Scientist: The target is lysozyme from Acetobacter persici, possibly just one domain of it: MVTSVIFNSVEVISDFEGFRSNPYQDVRGIWTVGFGFTEWNGYQVTKTYPKSVSLSDAQQHLQVLADMTAKQIQSMVKIQLNQNQLTALTSFVFNVGQSNFKGSTMLKLLNSGHIQQASAQFLLWDHAGTHVVQGLLCRRRKEQMIFDTPLEN

The starting minibinder is: SEAKIRRILIQAARYVLLVKIDEESLRRILNGTIVPFERTARLPNGTVTVRRNDDGTFTVTFNGETRVFTADELFTEEELRRLR

Computed backbone of the complex, before any changes:
């Protein structure tokens, strides 16, 4: 018996974000560590804090953040999401932020039951500021593919 | 049903080829520049292996099921246009 393809948020997000054990500045100059974390143990990441993070601790922290993000999504989305849809949205919201998702056409389409139109919205989120970023478009295509992967019963 | 098994294996292969592999490498796999090609990936509910065969088809194994697919079966027309 063959079981459905199921995606895991920590696996998906970790693949897209990459792991860095020491603080670095992202493209906007924001101090970041681990899998894109700007906060660690309740404190802002700085050039000198934390000194480093282990892969294991980063994965555990990512699980906590992914779970929180999924709860935020479920509080805003009025329709029932399958696991793959939730995983795709979790990766998306982790990257673009809850505030941007809350105001998005994607959320409006989800809540109106226009699922395929909502899926198409992923591809529009390919900008950092005013510039198209090809790496973001590639990530959005992957998130869309995950979102569109049904659970087979 | 056989149709269900094939759909699931296609989805698993698409994860390997479209998510785990960068687009330029995938172009080279599709046009035969990368030979041999075999990649295994873990999913929460199983392990998928995708192998490119000499004739350009793909052998996909997921959770004890193995089937062979053409590129036309694995990718949409739009995806193939982008990858060519």
């Amino acid at each position: 018996m063959v079981t459905s393809v199921i995606f895991n948020s920590v696996e998906v997000i970790s693949d897209f974000e990459g792991f860095r054990s020491n603080p670095y500045q992202d493209v906007r100059g924001i101090w970041t560590v681990g899998f894109g974390f700007t906060e660690w143990n309740g404190y802002q990441v700085t050039k000198t804090y934390p000194k480093s993070v282990s892969l294991s601790d980063a994965q555990q922290h990512l699980q906590v953040l992914a779970d929180m993000t999924a709860k935020q999504i479920q509080s805003m989305v009025k329709i029932q999401l399958n696991q793959n849809q939730l995983t795709a949205l979790t990766s998306f919201v982790f990257n673009v932020g809850q505030s941007n998702f809350k105001g998005s056409t994607m959320l409006k389409l989800l809540n109106s039951g226009h699922i395929q139109q909502a899926s198409a919205q992923f591809l529009l989120w390919d900008h950092a500021g005013t510039h198209v970023v090809q790496g973001l478009l590639c990530r959005r295509r992957k998130e869309q593919m995950i979102f569109d992967t049904p659970l087979e019963n | 049903s056989e149709a269900k098994i094939r759909r699931i294996l296609i989805q698993a292969a698409r994860y390997v080829l479209l998510v785990k592999i960068d687009e330029e490498s995938l172009r080279r796999i599709l046009n035969g520049t990368i030979v041999p090609f075999e990649r295994t990936a873990r999913l929460p509910n199983g392990t998928v292996t995708v192998r490119r065969n000499d004739d350009g088809t793909f052998t996909v194994t997921f959770n004890g099921e193995t089937r062979v697919f053409t590129a036309d079966e694995l990718f949409t027309e739009e995806e193939l246009r982008r990858l060519r």

Colleague: The structures and effects we discuss are a structural model's predictions, plausible but untested by experiment.

Scientist: What happens to binding if we go with V19→G + L43→F in the binder?

Colleague: Predicted binding gets much weaker. V19, in the first helix, lay against the target's K142 and made a backbone hydrogen bond to it, while L43, on the first strand, covered the target's V5 and F7. The variant can't be placed reliably. Glycine may loosen the helix, or phenylalanine may crowd its neighbors.

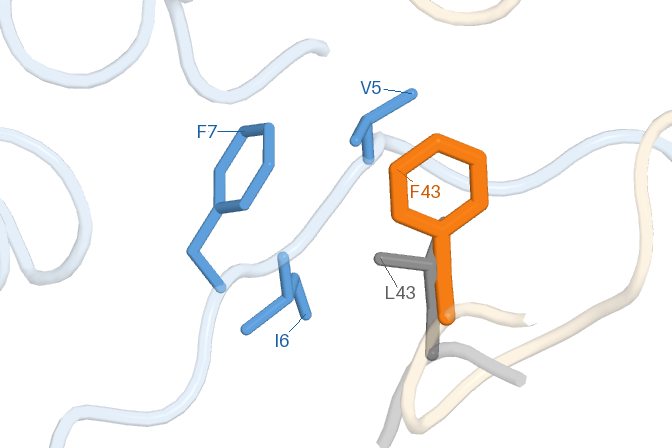
L43→F near the target's V5, I6 and F7, with the old side chain gray, the new one orange and target residues blue. Dashes in these pictures mark polar contacts in a single prediction; the discussion ignores those that don't recur across predictions.

Scientist: Is complex formation favored or disfavored by I8→A + E23→L?

Colleague: Strongly disfavored in the prediction, with no dependable binding arrangement. I8, in the first helix, rested against the target's V2, T3 and E152, whereas E23 only grazed its R141. Shrinking I8 is the likelier cause, though neither mutation is isolated.

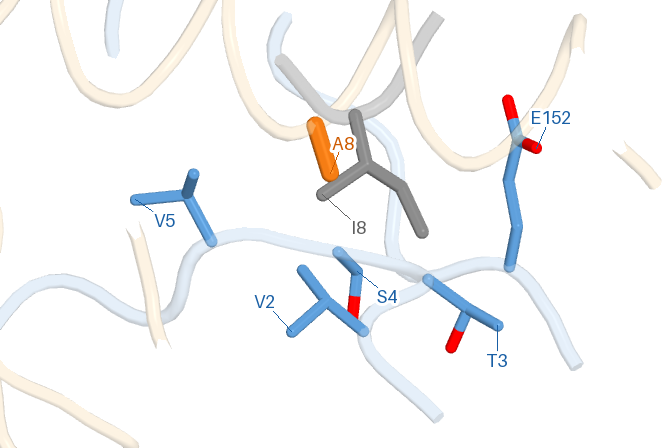
I8→A beside the target's V2, T3 and E152.

Scientist: Describe the change in predicted affinity from Y15→L + F62→L + R67→L.

Colleague: Predicted affinity falls sharply, and the binder's placement becomes uncertain. Y15 met the target's F7, and F62, on the third strand, met its V5. R67 had no lasting contact. Leucine keeps the hydrophobicity but may lack the reach of those rings.

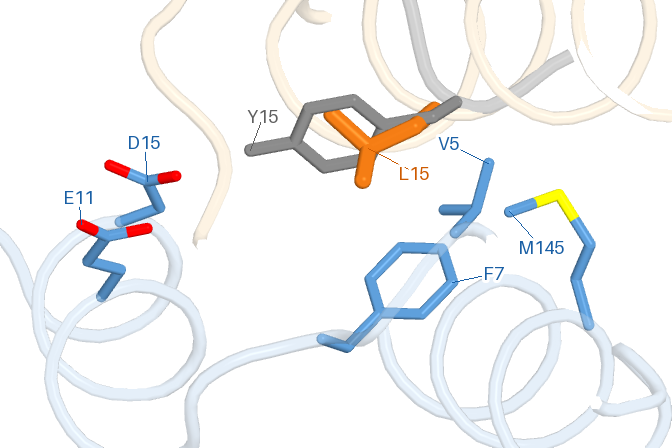
Y15→L with the target's F7, E11 and D15.

Scientist: Does I8→N + Y15→K + L43→I compromise binding relative to the working design?

Colleague: Yes, severely, as modelled, and no convincing complex emerges. The original side chains covered the target's V2, V5 and F7. Asparagine and lysine probably suit that nonpolar surface poorly.

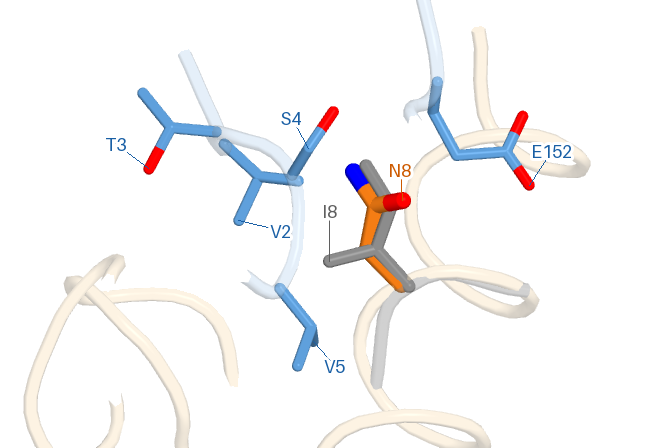
I8→N, laid onto the earlier design's pose, near the target's V2, T3 and E152.

Scientist: Does I8→V + L18→K + L43→G make a better or a worse binder?

Colleague: A much worse one is predicted, again without a reliable placement. Valine trims I8, glycine removes the side chain covering the target's V5 and F7, and lysine brings positive charge near its K142, which L18 brushed. Any could contribute. The starting sequence remains the working design.

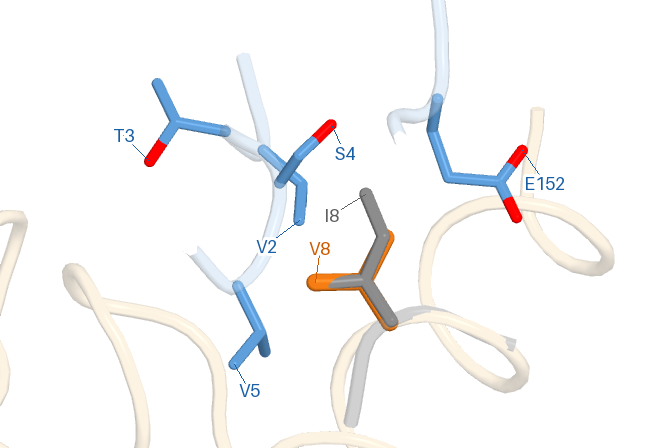
I8→V beside the target's V2, T3 and E152.

Scientist: What happens with L18→Q + K20→R?

Colleague: Predicted binding gets weaker. Q18 settles against the target's M145, as does the binder's R14. But K20 formed salt bridges with the target's E11 and D15, and arginine keeps only D15. L43 also loses the target's V5. Those losses may outweigh the gains.

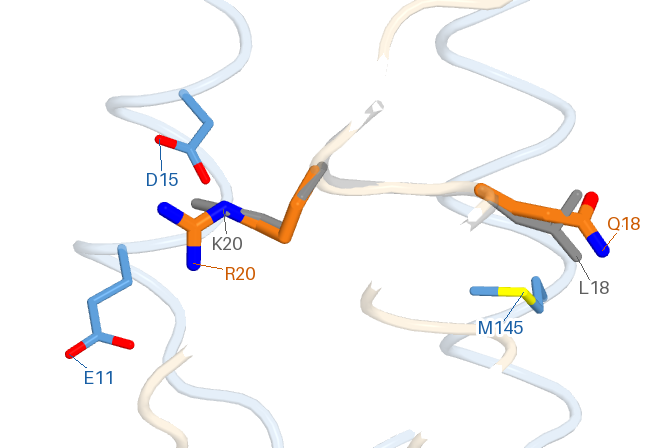
K20→R + L18→Q with the target's E11, D15 and M145.

Scientist: Is complex formation favored by L18→F + P44→L + F69→L?

Colleague: Favored, the model says, and this becomes the working design. Where L18 hardly reached the target, F18 lies against its R141 and M145. In the binder's loop, L44 gives up the target's F7 but makes a backbone-to-backbone hydrogen bond with its I6, plausibly because leucine has the amide hydrogen that proline lacks. N45 also bonds to that residue's backbone, while K4 loses its bond to the target's N153. Position 69 stays off the interface. The credit can't be divided.

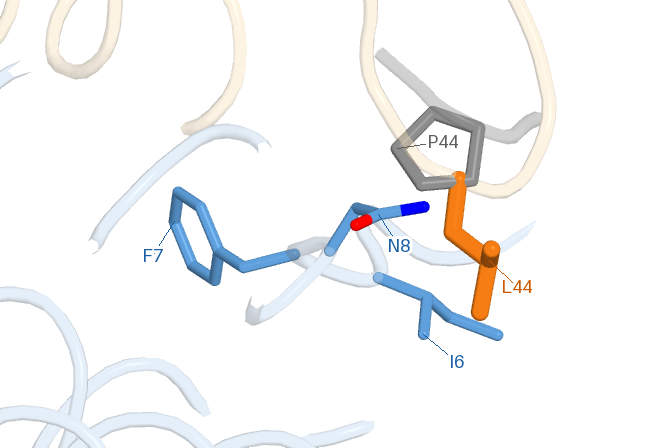
P44→L alongside the target's I6, F7 and N8.

Scientist: How does predicted affinity change with R14→A + Y15→S + V19→T?

Colleague: Predicted affinity drops steeply. A14 still reaches the target's M145 and S15 its F7, but with much smaller side chains. T19 only skims the site, losing valine's backbone bond to the target's K142, although F18 picks one up while leaving R141. This helix face probably needs more nonpolar bulk.

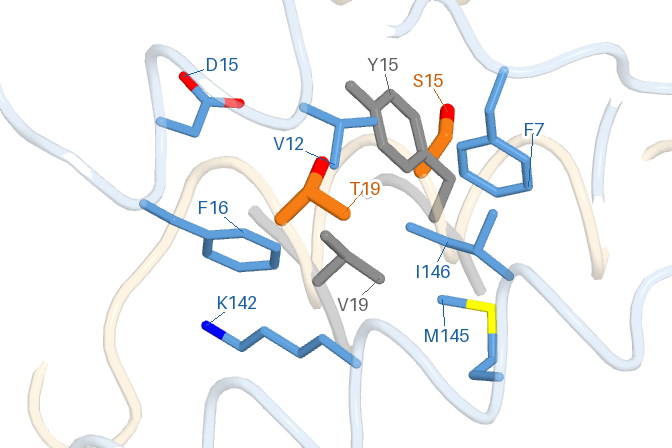
V19→T + Y15→S facing the target's F7, K142, M145 and I146.

Scientist: Does I5→W + N45→L compromise binding?

Colleague: Yes, the predicted loss is large. N45 hydrogen-bonded to the target's T3 and the backbone of its S4 and I6. Leucine touches the target's V2 and I6, but its side chain can't make such bonds. In the first helix, W5 meets the target's M1 instead of V2, and the binder's I8 and E65 lose V2 too. Lost bonds and tryptophan's bulk could both matter.

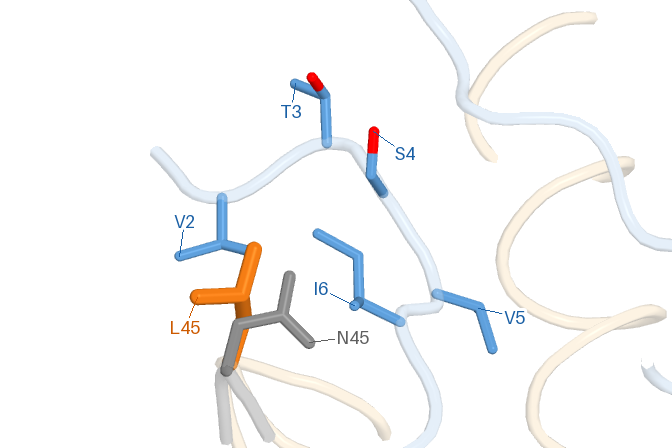
N45→L near the target's V2, T3, S4 and I6.

Scientist: Is the binder better or worse with R7→E + L43→V + L44→I?

Colleague: Better, by prediction, so all three enter the working design. V43 still covers the target's V5 and F7, and I44 keeps the backbone bond to I6 while regaining F7. Both are beta-branched, which may suit an extended backbone running alongside the target's. In the first helix, E7 gives up arginine's salt bridge to the target's E152, and I8 and Q11 also lose E152, so those links appear dispensable.

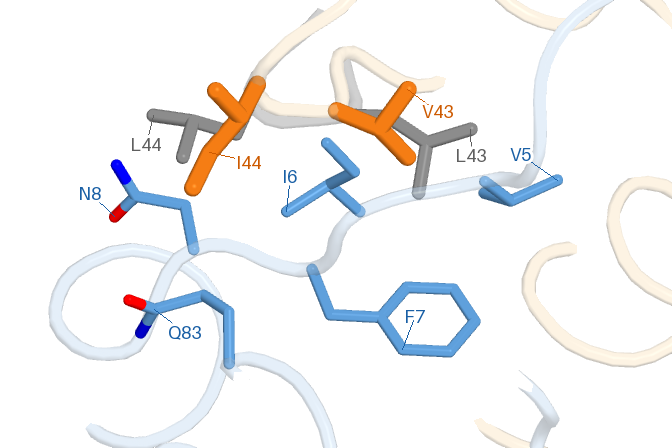
L44→I + L43→V along the target's V5, I6, F7 and N8.

Scientist: What happens if we go with E2→A + V16→A?

Colleague: Predicted binding improves, and both are carried forward. Neither position holds a contact with the target before or after, so the interface doesn't explain it. Alanine might stabilize the first helix, but that is conjecture.

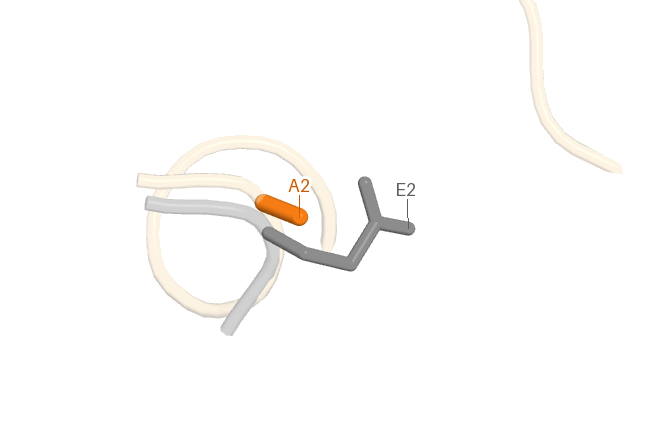
E2→A, with no target residue close enough to draw.

Scientist: Is complex formation favored or disfavored by I8→L + R14→K + F62→W?

Colleague: Heavily disfavored in the model. Yet each keeps its partners on the target: V2, T3 and S4 for L8, M145 for K14, and V2 and V5 for W62. The binder's Q11 loses the target's P150 and V19 gains its F16, which hardly explains so large a drop.

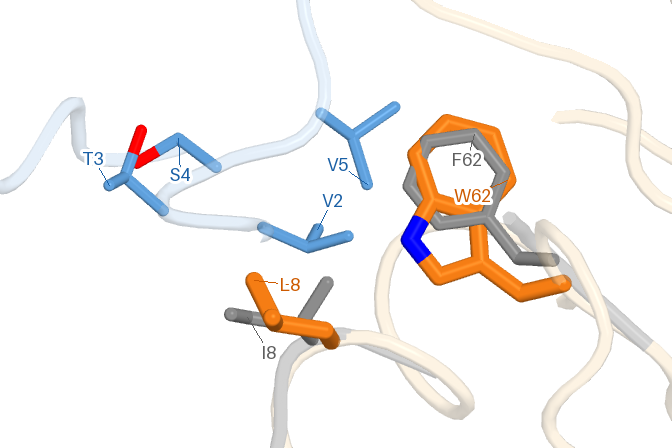
I8→L + F62→W around the target's V2, T3, S4 and V5.

Scientist: Describe the predicted affinity after V19→I + K20→A + V43→L.

Colleague: Predicted affinity falls a long way. Alanine removes K20's salt bridges to the target's E11 and D15. I19 extends to the target's F7 and F16 but loses the backbone bond to K142. L43 keeps valine's partners, though the binder's F62 loses the target's V5. Leaving the acidic pair without a partner is a plausible cause.

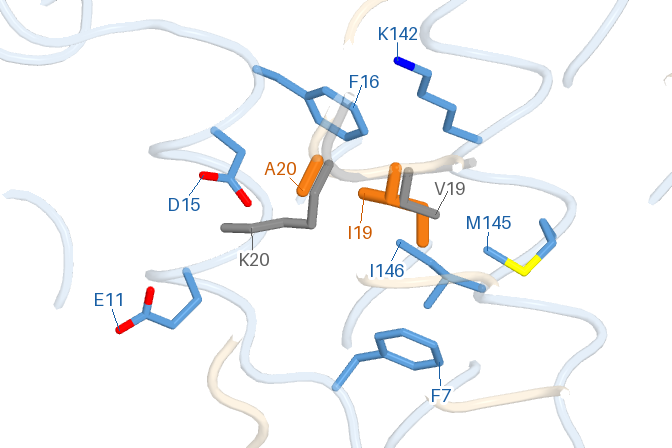
V19→I + K20→A with the target's E11, D15, F16 and K142.

Scientist: Does V19→F + E77→L compromise binding relative to the working design?

Colleague: Yes, greatly, according to the prediction. F19 keeps valine's contacts and adds the target's V12, D15 and F16, but the binder's K20 loses its bridge to E11. Position 77, in the third helix, stays clear of the target. The ring may be too big here, despite touching more.

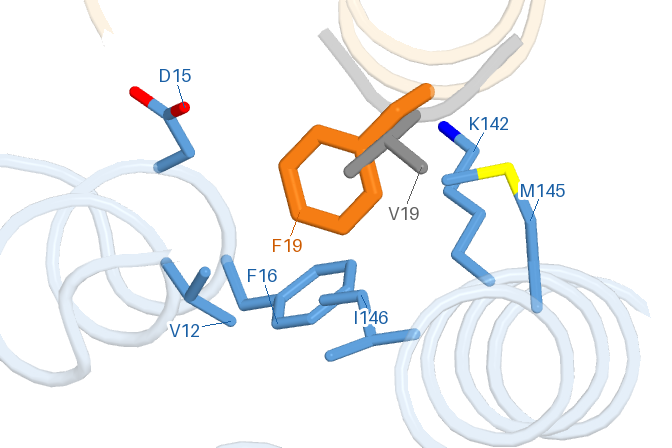
V19→F among the target's V12, D15, F16, K142 and M145.

Scientist: Does I44→L + R82→K give a better or a worse binder?

Colleague: A worse one is expected. L44 retains the backbone bond to the target's I6 but loses F7. In the third helix, R82 lay against the target's R141 despite their like charges, and lysine keeps the repulsion without that contact. Either loss could be responsible.

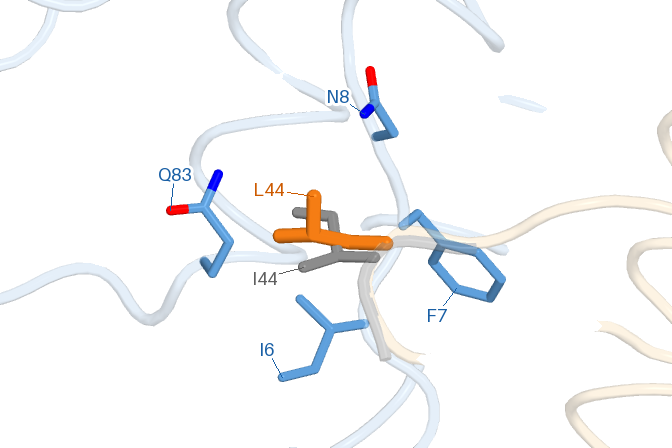
I44→L beside the target's I6, F7 and N8.

Scientist: What happens to binding with F18→V + R42→E + E65→G?

Colleague: It weakens in the model. F18 spanned the target's R141, K142 and M145, but valine reaches only M145. On the fourth strand, G65 nearly lets go of the target's V2. Position 42 just brushes the target's E11 either way, though now with like charge. Reduced coverage probably contributes.

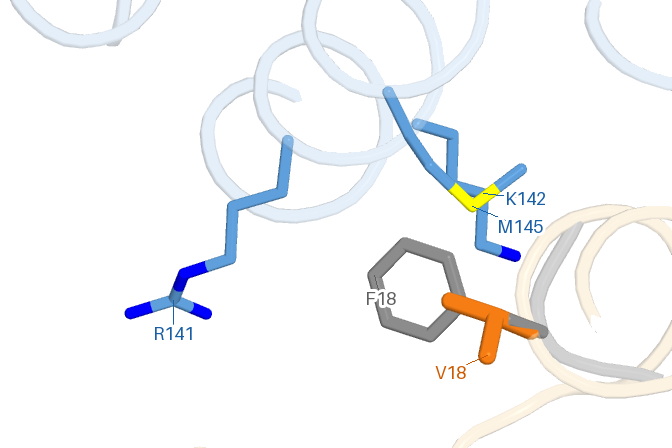
F18→V with the target's R141, K142 and M145.

Scientist: Is complex formation favored by F18→L + V43→Y + E65→D?

Colleague: It is predicted to be strongly disfavored. L18 gives up the ring's packing and makes a backbone bond to the target's K142, while V19 loses its own. Y43 adds the target's I6, but the shorter D65 no longer reaches its V2, and the binder's I8 loses V2 too. Tyrosine's bulk may be shifting the binder.

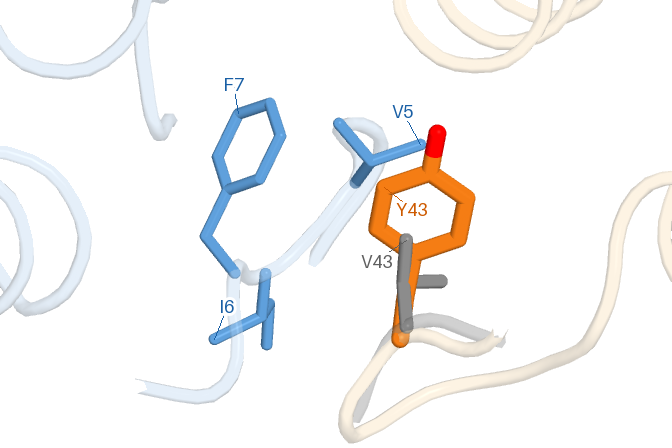
V43→Y against the target's V5, I6 and F7.

Scientist: How does predicted affinity respond to Q11→E + R14→P + V19→K?

Colleague: Predicted affinity plunges, and no trustworthy complex forms. Q11 lay against the target's T149 and P150, and R14 against its M145. Proline probably disrupts the first helix, and lysine puts a charge where valine nestled among the target's K142, M145 and I146.

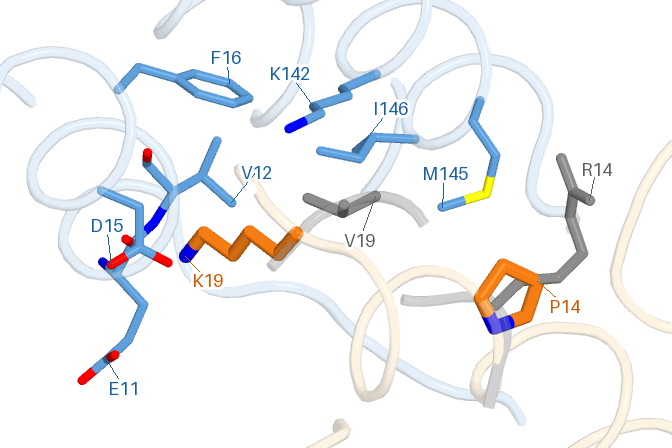
V19→K + R14→P, laid onto the earlier design's pose, near the target's K142, M145 and I146.

Scientist: Does Q11→E + I44→V + R82→N compromise binding?

Colleague: Yes, predicted binding is weaker. E11 in the binder keeps the target's T149 and P150, and V44 keeps all of isoleucine's partners. N82 escapes the like charge but scarcely reaches the target's R141. Both variants replacing R82 lose that packing and fare worse, but both also alter I44, so the cause stays open.

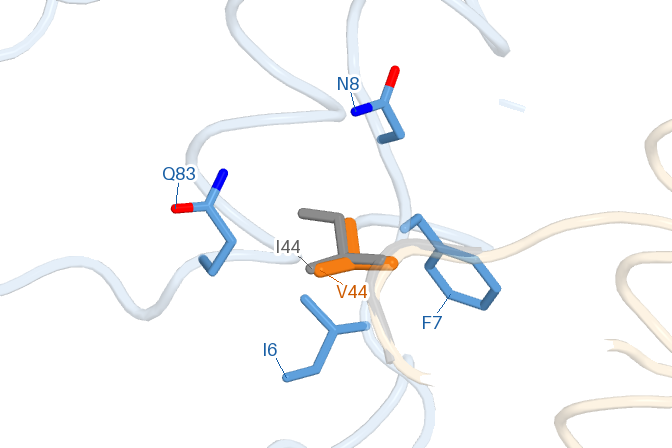
I44→V beside the target's I6, F7 and N8.

Scientist: Which design is best overall?

Colleague: The working design, carrying E2→A + R7→E + V16→A + L18→F + L43→V + P44→I + F69→L. It is predicted to bind far better than the start, with a confidently modelled interface: SAAKIREILIQAARYALFVKIDEESLRRILNGTIVPFERTARVINGTVTVRRNDDGTFTVTFNGETRVLTADELFTEEELRRLR

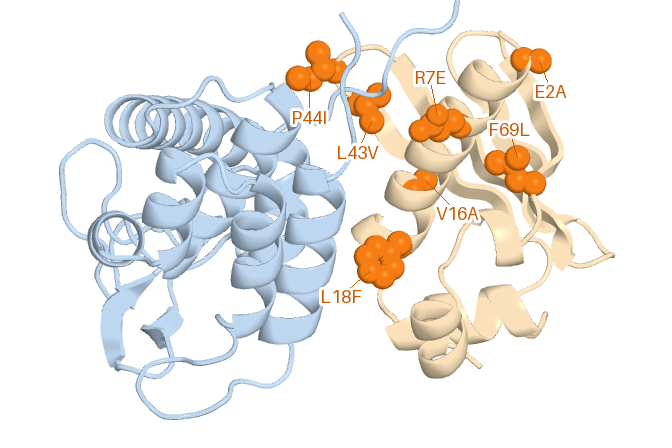
The final complex, with the target pale blue, the binder pale orange and side chains that differ from the start as orange spheres.

Scientist: So what does this target want from a binder?

Colleague: Along the target's V2 to N8, the predictions favor close nonpolar packing with backbone hydrogen bonds. The binder supplies I8, Y15 and F62 as cover, beta-branched V43 and I44, a free backbone amide at 44, and N45 as a polar anchor.

On the target's helices, they favor an aromatic ring at binder position 18 over R141, K142 and M145, a compact valine at 19, and lysine at 20 bridging E11 and D15. The binder's Q11, R14, E65 and R82 are worth keeping, on weaker evidence.

They disfavor glycine or proline in the binding helix, polar replacements at 8, 15 and 19, and large rings at 19 or 43. Since every variant combines mutations, these preferences are inferences, and touching more of the target does not by itself improve predicted binding.